Antibody mutations against a bacterial sugar transporter subunit

An aspartate in a loop, one of three acidic residues close together in sequence, marks the site where this antibody Fv is placed. The target is the PTS sugar transporter subunit IIB of Collinsella aerofaciens. Every structure and effect on binding described here comes from computation, and none from experiment.

Target sequence: MAKKKVLFVCATGVATSTVVEEKVIEYCKERGIDADFDQRNVASIAQIGEDFDLIVSTCQVTSQVSTPIVNGLPILTGFGDAAVYAKIAEILTA

Starting antibody: VH: QVQLVQSGAEVKKPGASVKVSCKASGYNVTYYSIHWVRQAPGQRPEWMGWIYPKNGETKYSQKFQDRVNLTRDTSASTVFMELINLRFEDTAIYYCIRLGYEYPWGQGTLVTVSS VL: EIVLTQSPLSLPVTLGQPASISCRSSQDLTDEYGESRLNWFQQRPGQSPRRLIYKASERLSGVPDRFSGSGSGTDFTLRISRVEAEDIGVYYCMQSLEQLRTFGQGTRLEIK

Folding the sequences together gives this model.
Amino acid sequence: MAKKKVLFVCATGVATSTVVEEKVIEYCKERGIDADFDQRNVASIAQIGEDFDLIVSTCQVTSQVSTPIVNGLPILTGFGDAAVYAKIAEILTA
Amino acid sequence: QVQLVQSGAEVKKPGASVKVSCKASGYNVTYYSIHWVRQAPGQRPEWMGWIYPKNGETKYSQKFQDRVNLTRDTSASTVFMELINLRFEDTAIYYCIRLGYEYPWGQGTLVTVSS
Amino acid sequence: EIVLTQSPLSLPVTLGQPASISCRSSQDLTDEYGESRLNWFQQRPGQSPRRLIYKASERLSGVPDRFSGSGSGTDFTLRISRVEAEDIGVYYCMQSLEQLRTFGQGTRLEIK
């Protein structure tokens, strides 16, 4: 299985994206999912997003990019996070 | 086990057209763009264009924009590259590529243009 | 159009010895985030190309550490510290700064 690469983005604060990133990293570790992680601001998506297998965003993304984007806010809040984790696992274990 | 499996080799006459298929498996074809590159004998690879299968959006290099058409059938997890008005210099191996970290390539489709 | 020029185009080497391949770009490949958008691909005989290096110097997972990339701006180098028989093939640089990717001419690595 090829190693996947994940990009975490938000518009301003690193803290909210960092919290989501830490939770996703823990989820992957517990499940044996091997991936690399990077964090950038949301403006970078148009230029670098296509070199990633998954984008996890805690803010609204208006940029056009072909790489799948999942909403990371349910992971932060705890409401509806199971469905988000399921999609993350689907993409990262493909 | 992402795989891109292309249709078989083609022999065409000048002025004809060719349509090469690229079937994606091991992932959801609507998640990533598919790019097309060709490599003529002894030449560098040459980027032709891309398609985003989710909505059918395309972009073409200026060299090919009047002769290439990229389409998709998402229900079959397949994209297509059609090149019209074939010339001898279109003899090449044509590749589909999915972007992402590893850039998986199809196995290639040899198109030979011969009179 | 961004033009990439590789040298040498043919590189005979002795097994176990180092090899270096140069790629020069007609334009600065640094993106607005400071990353060099230069990639290296390996094409073994009869196979499709395989990505080795991205961002000029980052090896992909599973690429042996004898491969390294360096450079910035317009000048880039791929180095193999000790050539092995499986390294035979053609090596291409590719820019990904623009959506329309362009490749170098290729460097054929062969055993003396």

Numbering runs sequentially along each chain. Antibody residues are marked heavy or light, and all others belong to the target. Each mutant is built on and compared with the current lead, at first the starting antibody.

1. What happens with Y to M at position 32 of the heavy chain? The mutation is predicted to be very harmful. In CDR-H1, the tyrosine lies against the target's D53 and P68 and hydrogen-bonds to the D53 backbone. With methionine, the complex cannot be modelled reliably. A flexible chain may be a poor substitute for a flat ring here.

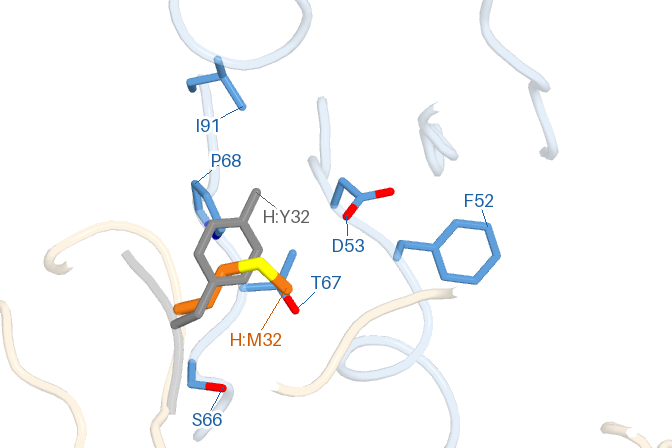
Heavy Y to M at position 32 near the target's D53 and P68, with the old side chain gray, the new one orange and target residues blue. Dashes in these pictures mark polar contacts in a single prediction; the text goes by what most predictions agree on, which may be fewer bonds.

2. How does its neighbor respond, with Y to I at heavy position 31? Here too the prediction is severe harm. The tyrosine spans P68, K87 and I91 and hydrogen-bonds to E90. Isoleucine is shorter and has no hydroxyl, which may explain why no dependable arrangement emerges.

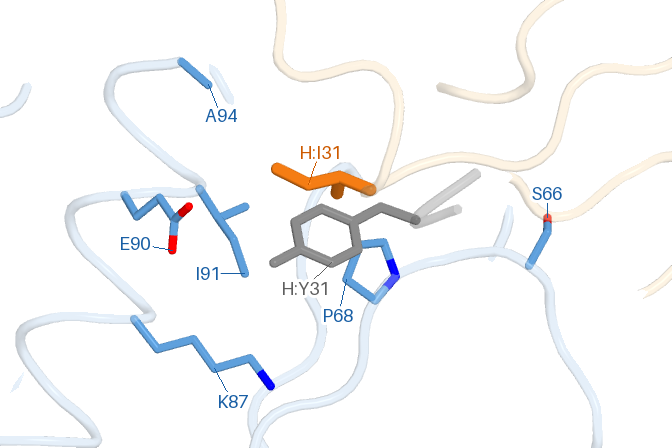
Heavy Y to I at position 31, with the target's P68, K87, E90 and I91.

3. What of Y to I at heavy position 27, G to L at heavy position 100 and R to K at light position 37? Together they are predicted to be strongly harmful. In the lead, heavy Y27 grazes A94, heavy G100 makes a backbone-to-backbone hydrogen bond with E50, and light R37 forms a salt bridge with D51. The mutant's placement is uncertain, and no single mutation can be blamed.

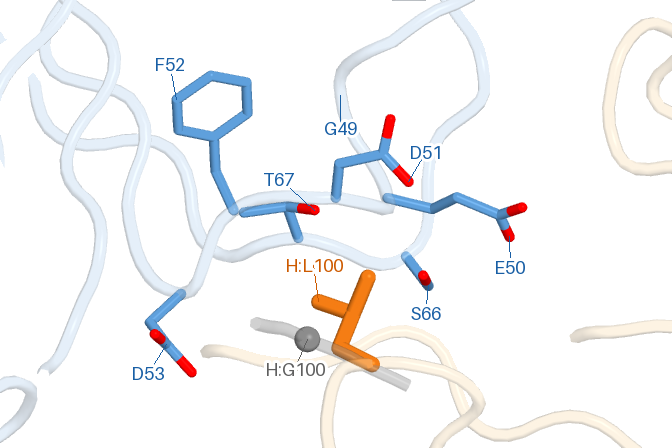
Heavy G to L at position 100, with the target's E50, D51 and D53.

4. What follows from Y to I at position 33 and E to Y at position 35, both in light CDR-L1? The pair is predicted to be harmless, with no real gain. Light position 33 trades hydrogen bonds to the A43 and S44 backbone for one from its own backbone to Q47. Light position 35 trades its salt bridge with R40 for a hydrogen bond. Both new side chains touch I48, perhaps offsetting the losses, and the lead stands.

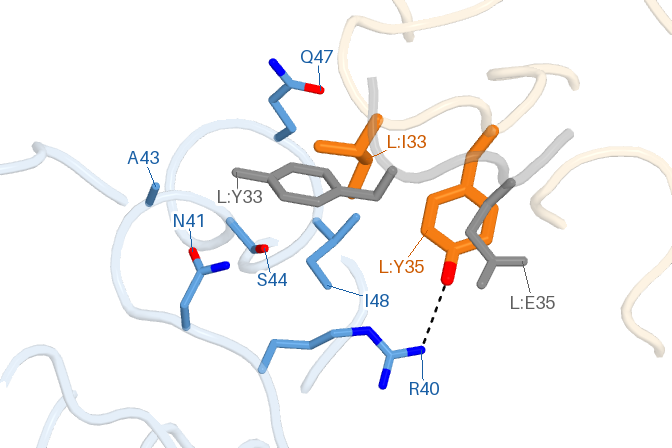
Light Y to I at position 33 and E to Y at position 35, with the target's R40, S44, Q47 and I48.

5. How does Y to L at heavy position 31 fare? It is predicted to do great harm. Leucine branches differently from isoleucine, yet it also gives no trustworthy complex. Neither offers a broad face to P68 and I91 or a hydrogen bond to E90.

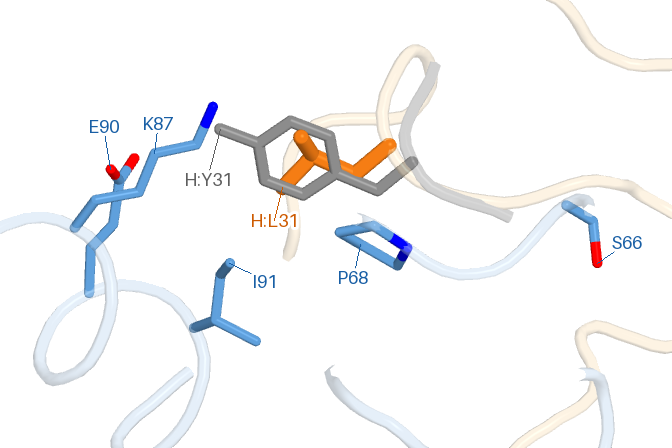
Heavy Y to L at position 31, with the target's P68, E90 and I91.

6. What comes of three heavy mutations, Y to S at position 27, Y to R at position 52 and Y to F at position 103? The combination is predicted to be very harmful, and it leaves the docking uncertain. These tyrosines only brush the target: heavy Y27 at A94, heavy Y52 at V65 and S66, and heavy Y103 at D51. Such faint contacts do not explain the loss.

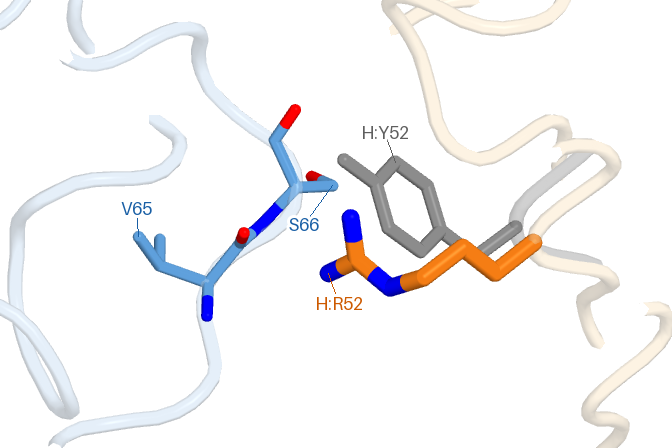
Heavy Y to R at position 52, laid onto the earlier design's pose beside the target's V65 and S66.

7. What does Y to F at heavy position 32 do? This one is predicted to be harmless, about level with the lead, which stays. Phenylalanine loses the hydrogen bond to the D53 backbone but rests against D53, T67 and P68, while light R37 picks up contact with I48. Given the methionine result, the ring appears to matter more than the hydroxyl.

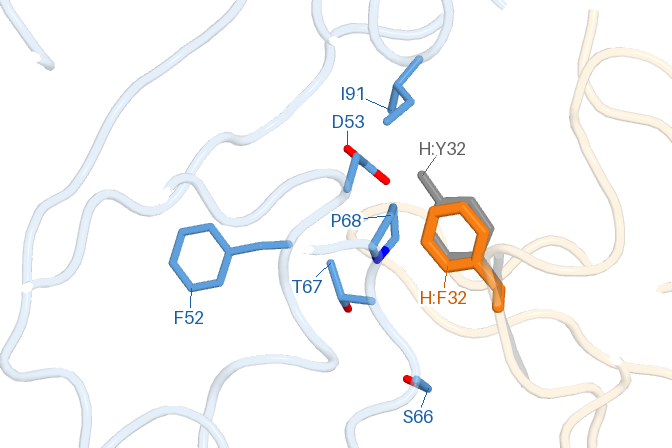
Heavy Y to F at position 32, with the target's D53, T67 and P68.

8. What about Y to H at heavy position 52, E to F at heavy position 102 and E to Q at light position 35? Severe harm is predicted for the set. In the lead, these positions respectively skim V65 and S66, touch A2 and form a salt bridge with R40. The fourth mutant gives up that bridge without harm, so its loss is an unconvincing sole cause. With no reliable model, the culprit remains unknown.

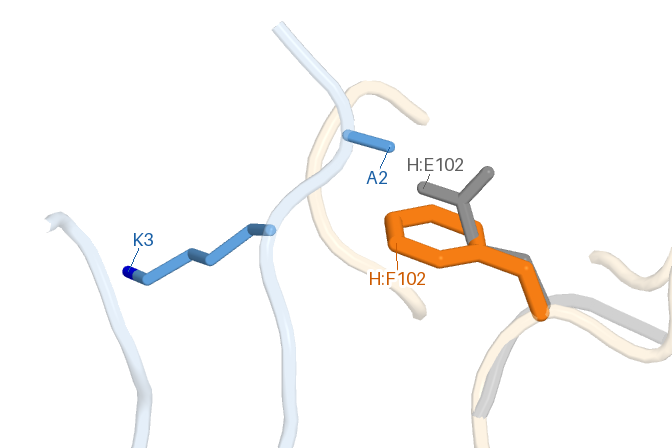
Heavy E to F at position 102, with the target's A2 and K3.

9. What is the effect of G to Y at heavy position 100? On its own, it is predicted to be highly harmful, with no credible docking. This CDR-H3 glycine brings its backbone close enough to bond with that of E50. A bulky side chain probably crowds that approach or reshapes the loop, which would also fit the earlier mutant carrying leucine here.

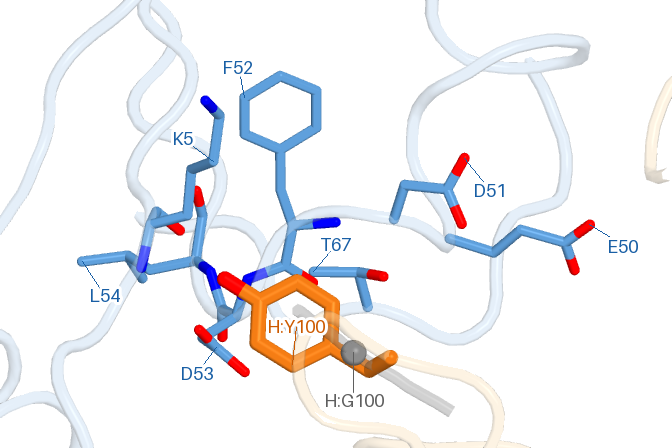
Heavy G to Y at position 100, laid onto the earlier design's pose near the target's E50, D51 and D53.

10. How does Y to M at heavy position 31 compare? It is predicted to be very harmful, again without a dependable complex. Methionine is long and adaptable, but like isoleucine and leucine it lacks both ring and hydroxyl. Greasiness alone seems insufficient beside P68, E90 and I91, though these mutants cannot tell us which missing feature matters more.

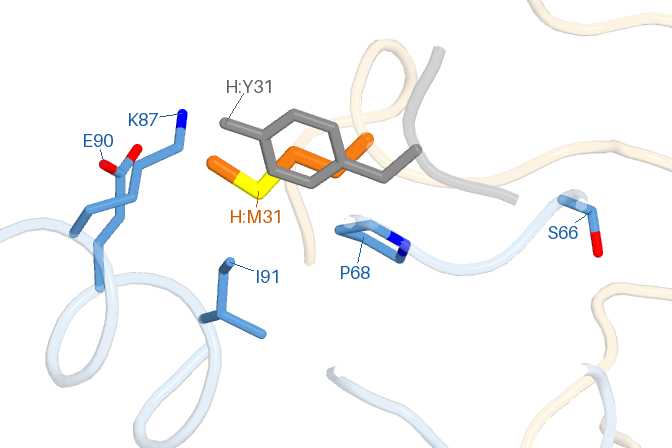
Heavy Y to M at position 31, with the target's P68, K87, E90 and I91.

11. What results from Y to N at heavy position 52 with E to D at light position 32? The pair is predicted to be helpful and becomes the current lead. Light E32 merely leans on Q47, whereas the shorter aspartate hydrogen-bonds to it through both side chain and backbone. Heavy N52 gives up the faint contact with V65 and S66, and the heavy S33 backbone bonds to S66. Either mutation, or both, could supply the gain.

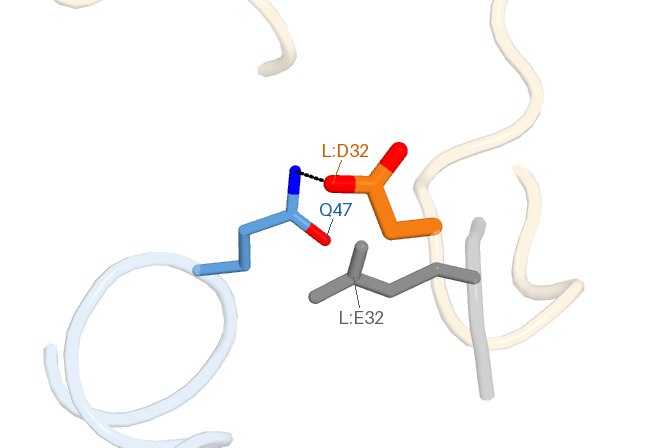
Light E to D at position 32, with the target's Q47.

12. What changes with Y to F at light position 33? Very little: the mutation is predicted to be harmless, and it is not carried forward. The hydrogen bond to the A43 backbone disappears, but the ring sits against A43, S44 and Q47. As with isoleucine earlier, nonpolar contact with this helix seems enough.

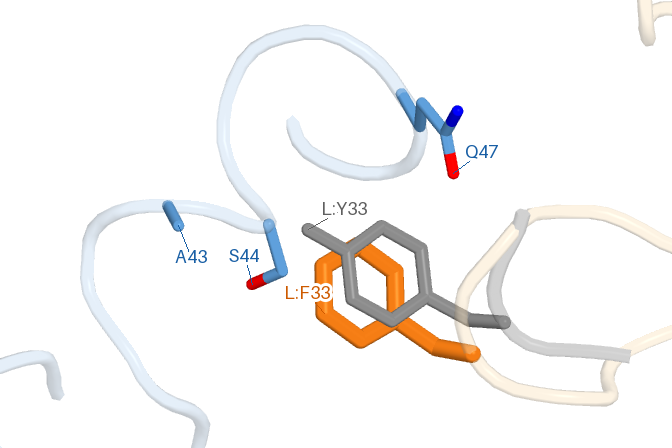
Light Y to F at position 33, with the target's A43, S44 and Q47.

13. And S to F at heavy position 33? This is predicted to be very helpful, giving a new lead. Serine offers only a backbone hydrogen bond to S66, while phenylalanine keeps it and covers Q64, V65 and S66. Heavy W50 and heavy E57 now reach Q64, and heavy Y101 gains a backbone bond with D51, although light Y33 and light R37 lose contacts with Q47. The ring probably fills space that serine leaves empty.

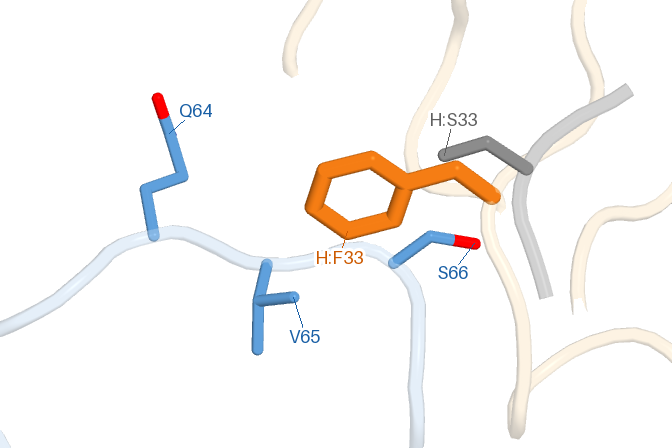
Heavy S to F at position 33, with the target's Q64, V65 and S66.

14. What do Y to R at heavy position 101 and E to D at light position 58 bring? The prediction is that they are harmful. Heavy Y101 touches K5 and bonds through its backbone to D51 and D53. Arginine instead forms a salt bridge with D53, bonds to the K3 backbone and lies along K5, D51 and F52. However, heavy Y32 loses its hold on D53 and T67. Light position 58 has no lasting target contact in either form.

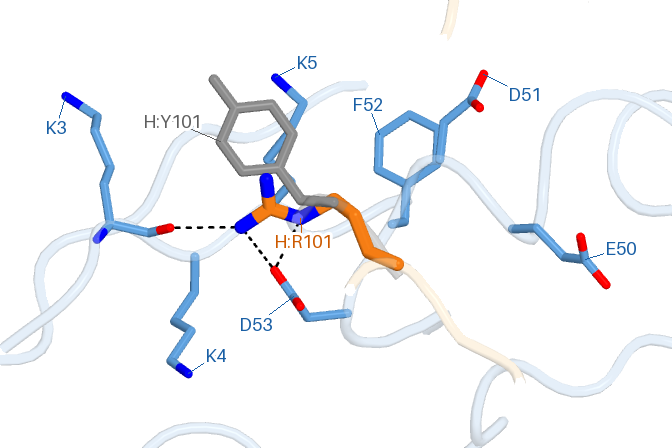
Heavy Y to R at position 101, with the target's K3, K5, D51, F52 and D53.

15. What does Y to R at heavy position 101 do alone? It is still predicted to be harmful, so the light mutation is not needed to explain the previous loss. The salt bridge with D53 forms again, and heavy Y32 again loses D53 and T67. The arginine may be competing with that tyrosine, so the new bridge comes at a price.

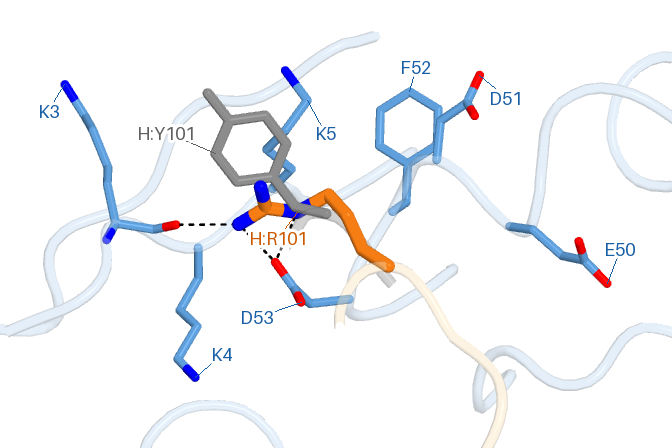
Heavy Y to R at position 101, with the target's K3, K5, E50 and D53.

16. How does L to V at heavy position 99 combine with Y to R at heavy position 101? Together they are predicted to be harmless, roughly matching the lead without replacing it. The smaller valine keeps leucine's contact with S66 but drops E50, and heavy H35 gains a hydrogen bond to S66. Valine thus appears to offset the arginine's cost, perhaps by letting the loop resettle. Like charges also come close: heavy R101 near K5, and heavy K54 near K87.

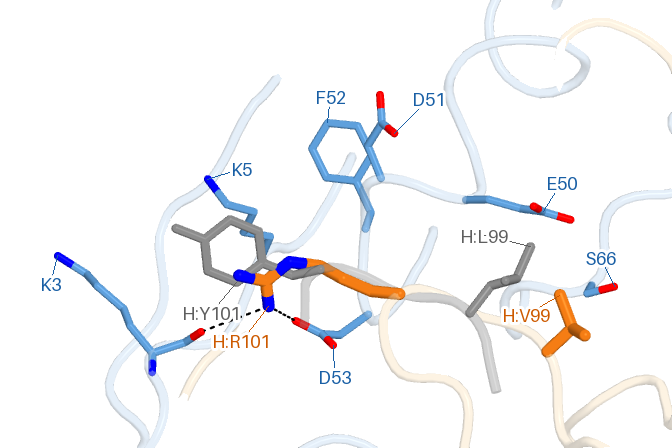
Heavy Y to R at position 101 and L to V at position 99, with the target's K5, E50, D53 and S66.

17. What if K to Q at heavy position 54 joins L to V at heavy position 99 and Y to R at heavy position 101? The trio is predicted to be helpful, and all three enter the current lead. Only the CDR-H2 glutamine distinguishes this mutant from the previous one, so it earns the credit in this setting. It makes no lasting target contact and probably relieves repulsion from K87. Heavy V99 touches both E50 and S66, heavy Y103 bonds to E50, and light D31 meets Q47.

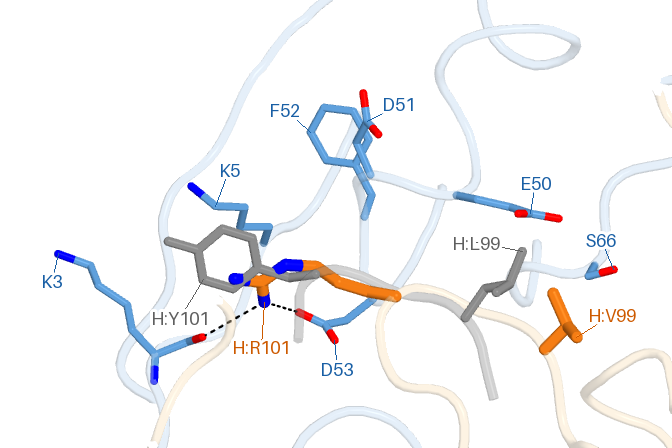
Heavy Y to R at position 101 and L to V at position 99, with the target's K3, E50, D53 and S66.

18. What happens with R to S at light position 37? Harm is predicted, and the arginine stays. It forms a salt bridge with D51 and bonds to the Q47 backbone, whereas the short, uncharged serine reaches neither. Light D32 and light Y33 also lose contacts with Q47, and new hydrogen bonds to the S44 and E50 backbone apparently fail to compensate.

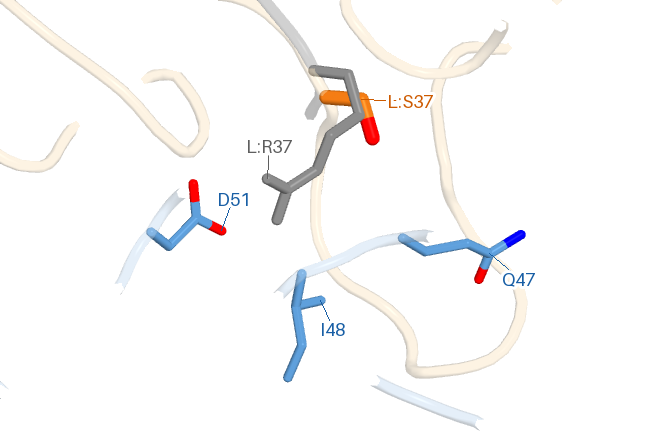
Light R to S at position 37, with the target's Q47, I48 and D51.

The best design is the seventeenth mutant, carrying heavy F33, N52, Q54, V99 and R101 and light D32. It is predicted to bind far better than the starting antibody, with a confidently modelled interface.

Final antibody: VH: QVQLVQSGAEVKKPGASVKVSCKASGYNVTYYFIHWVRQAPGQRPEWMGWINPQNGETKYSQKFQDRVNLTRDTSASTVFMELINLRFEDTAIYYCIRVGREYPWGQGTLVTVSS VL: EIVLTQSPLSLPVTLGQPASISCRSSQDLTDDYGESRLNWFQQRPGQSPRRLIYKASERLSGVPDRFSGSGSGTDFTLRISRVEAEDIGVYYCMQSLEQLRTFGQGTRLEIK

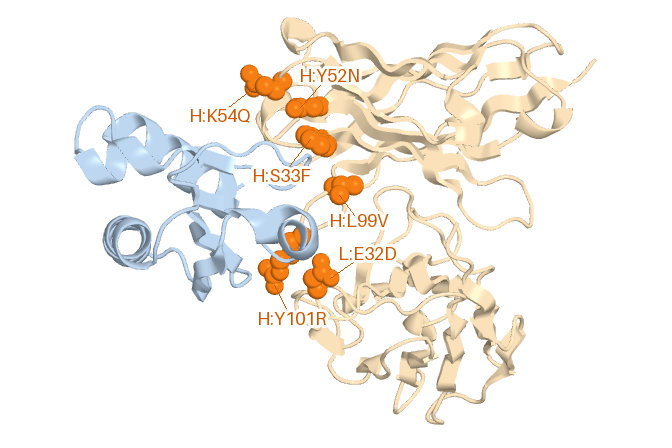
The whole final complex, with the target pale blue, the antibody pale orange and side chains that differ from the start as orange spheres.

What, then, does this target want? The predictions favor a row of aromatic rings in CDR-H1: tyrosine at heavy position 31 for P68, K87, E90 and I91, tyrosine or phenylalanine at heavy position 32 for P68, and phenylalanine at heavy position 33 for Q64 to S66. At the acidic patch they favor glycine at heavy position 100 and arginine at light position 37 facing D51, while light R101 pairs with E50 in both the starting and final models. Arginine at heavy position 101 reaches D53, but comes out ahead only alongside heavy V99 and Q54. Near Q47, aspartate at light position 32 is part of a favored pair with heavy N52, and light position 33 tolerates nonpolar replacements. The predictions argue against aliphatic side chains at heavy position 31, methionine at heavy position 32, bulk at heavy position 100, a short neutral residue at light position 37 and, probably, positive charge close to the target's K87.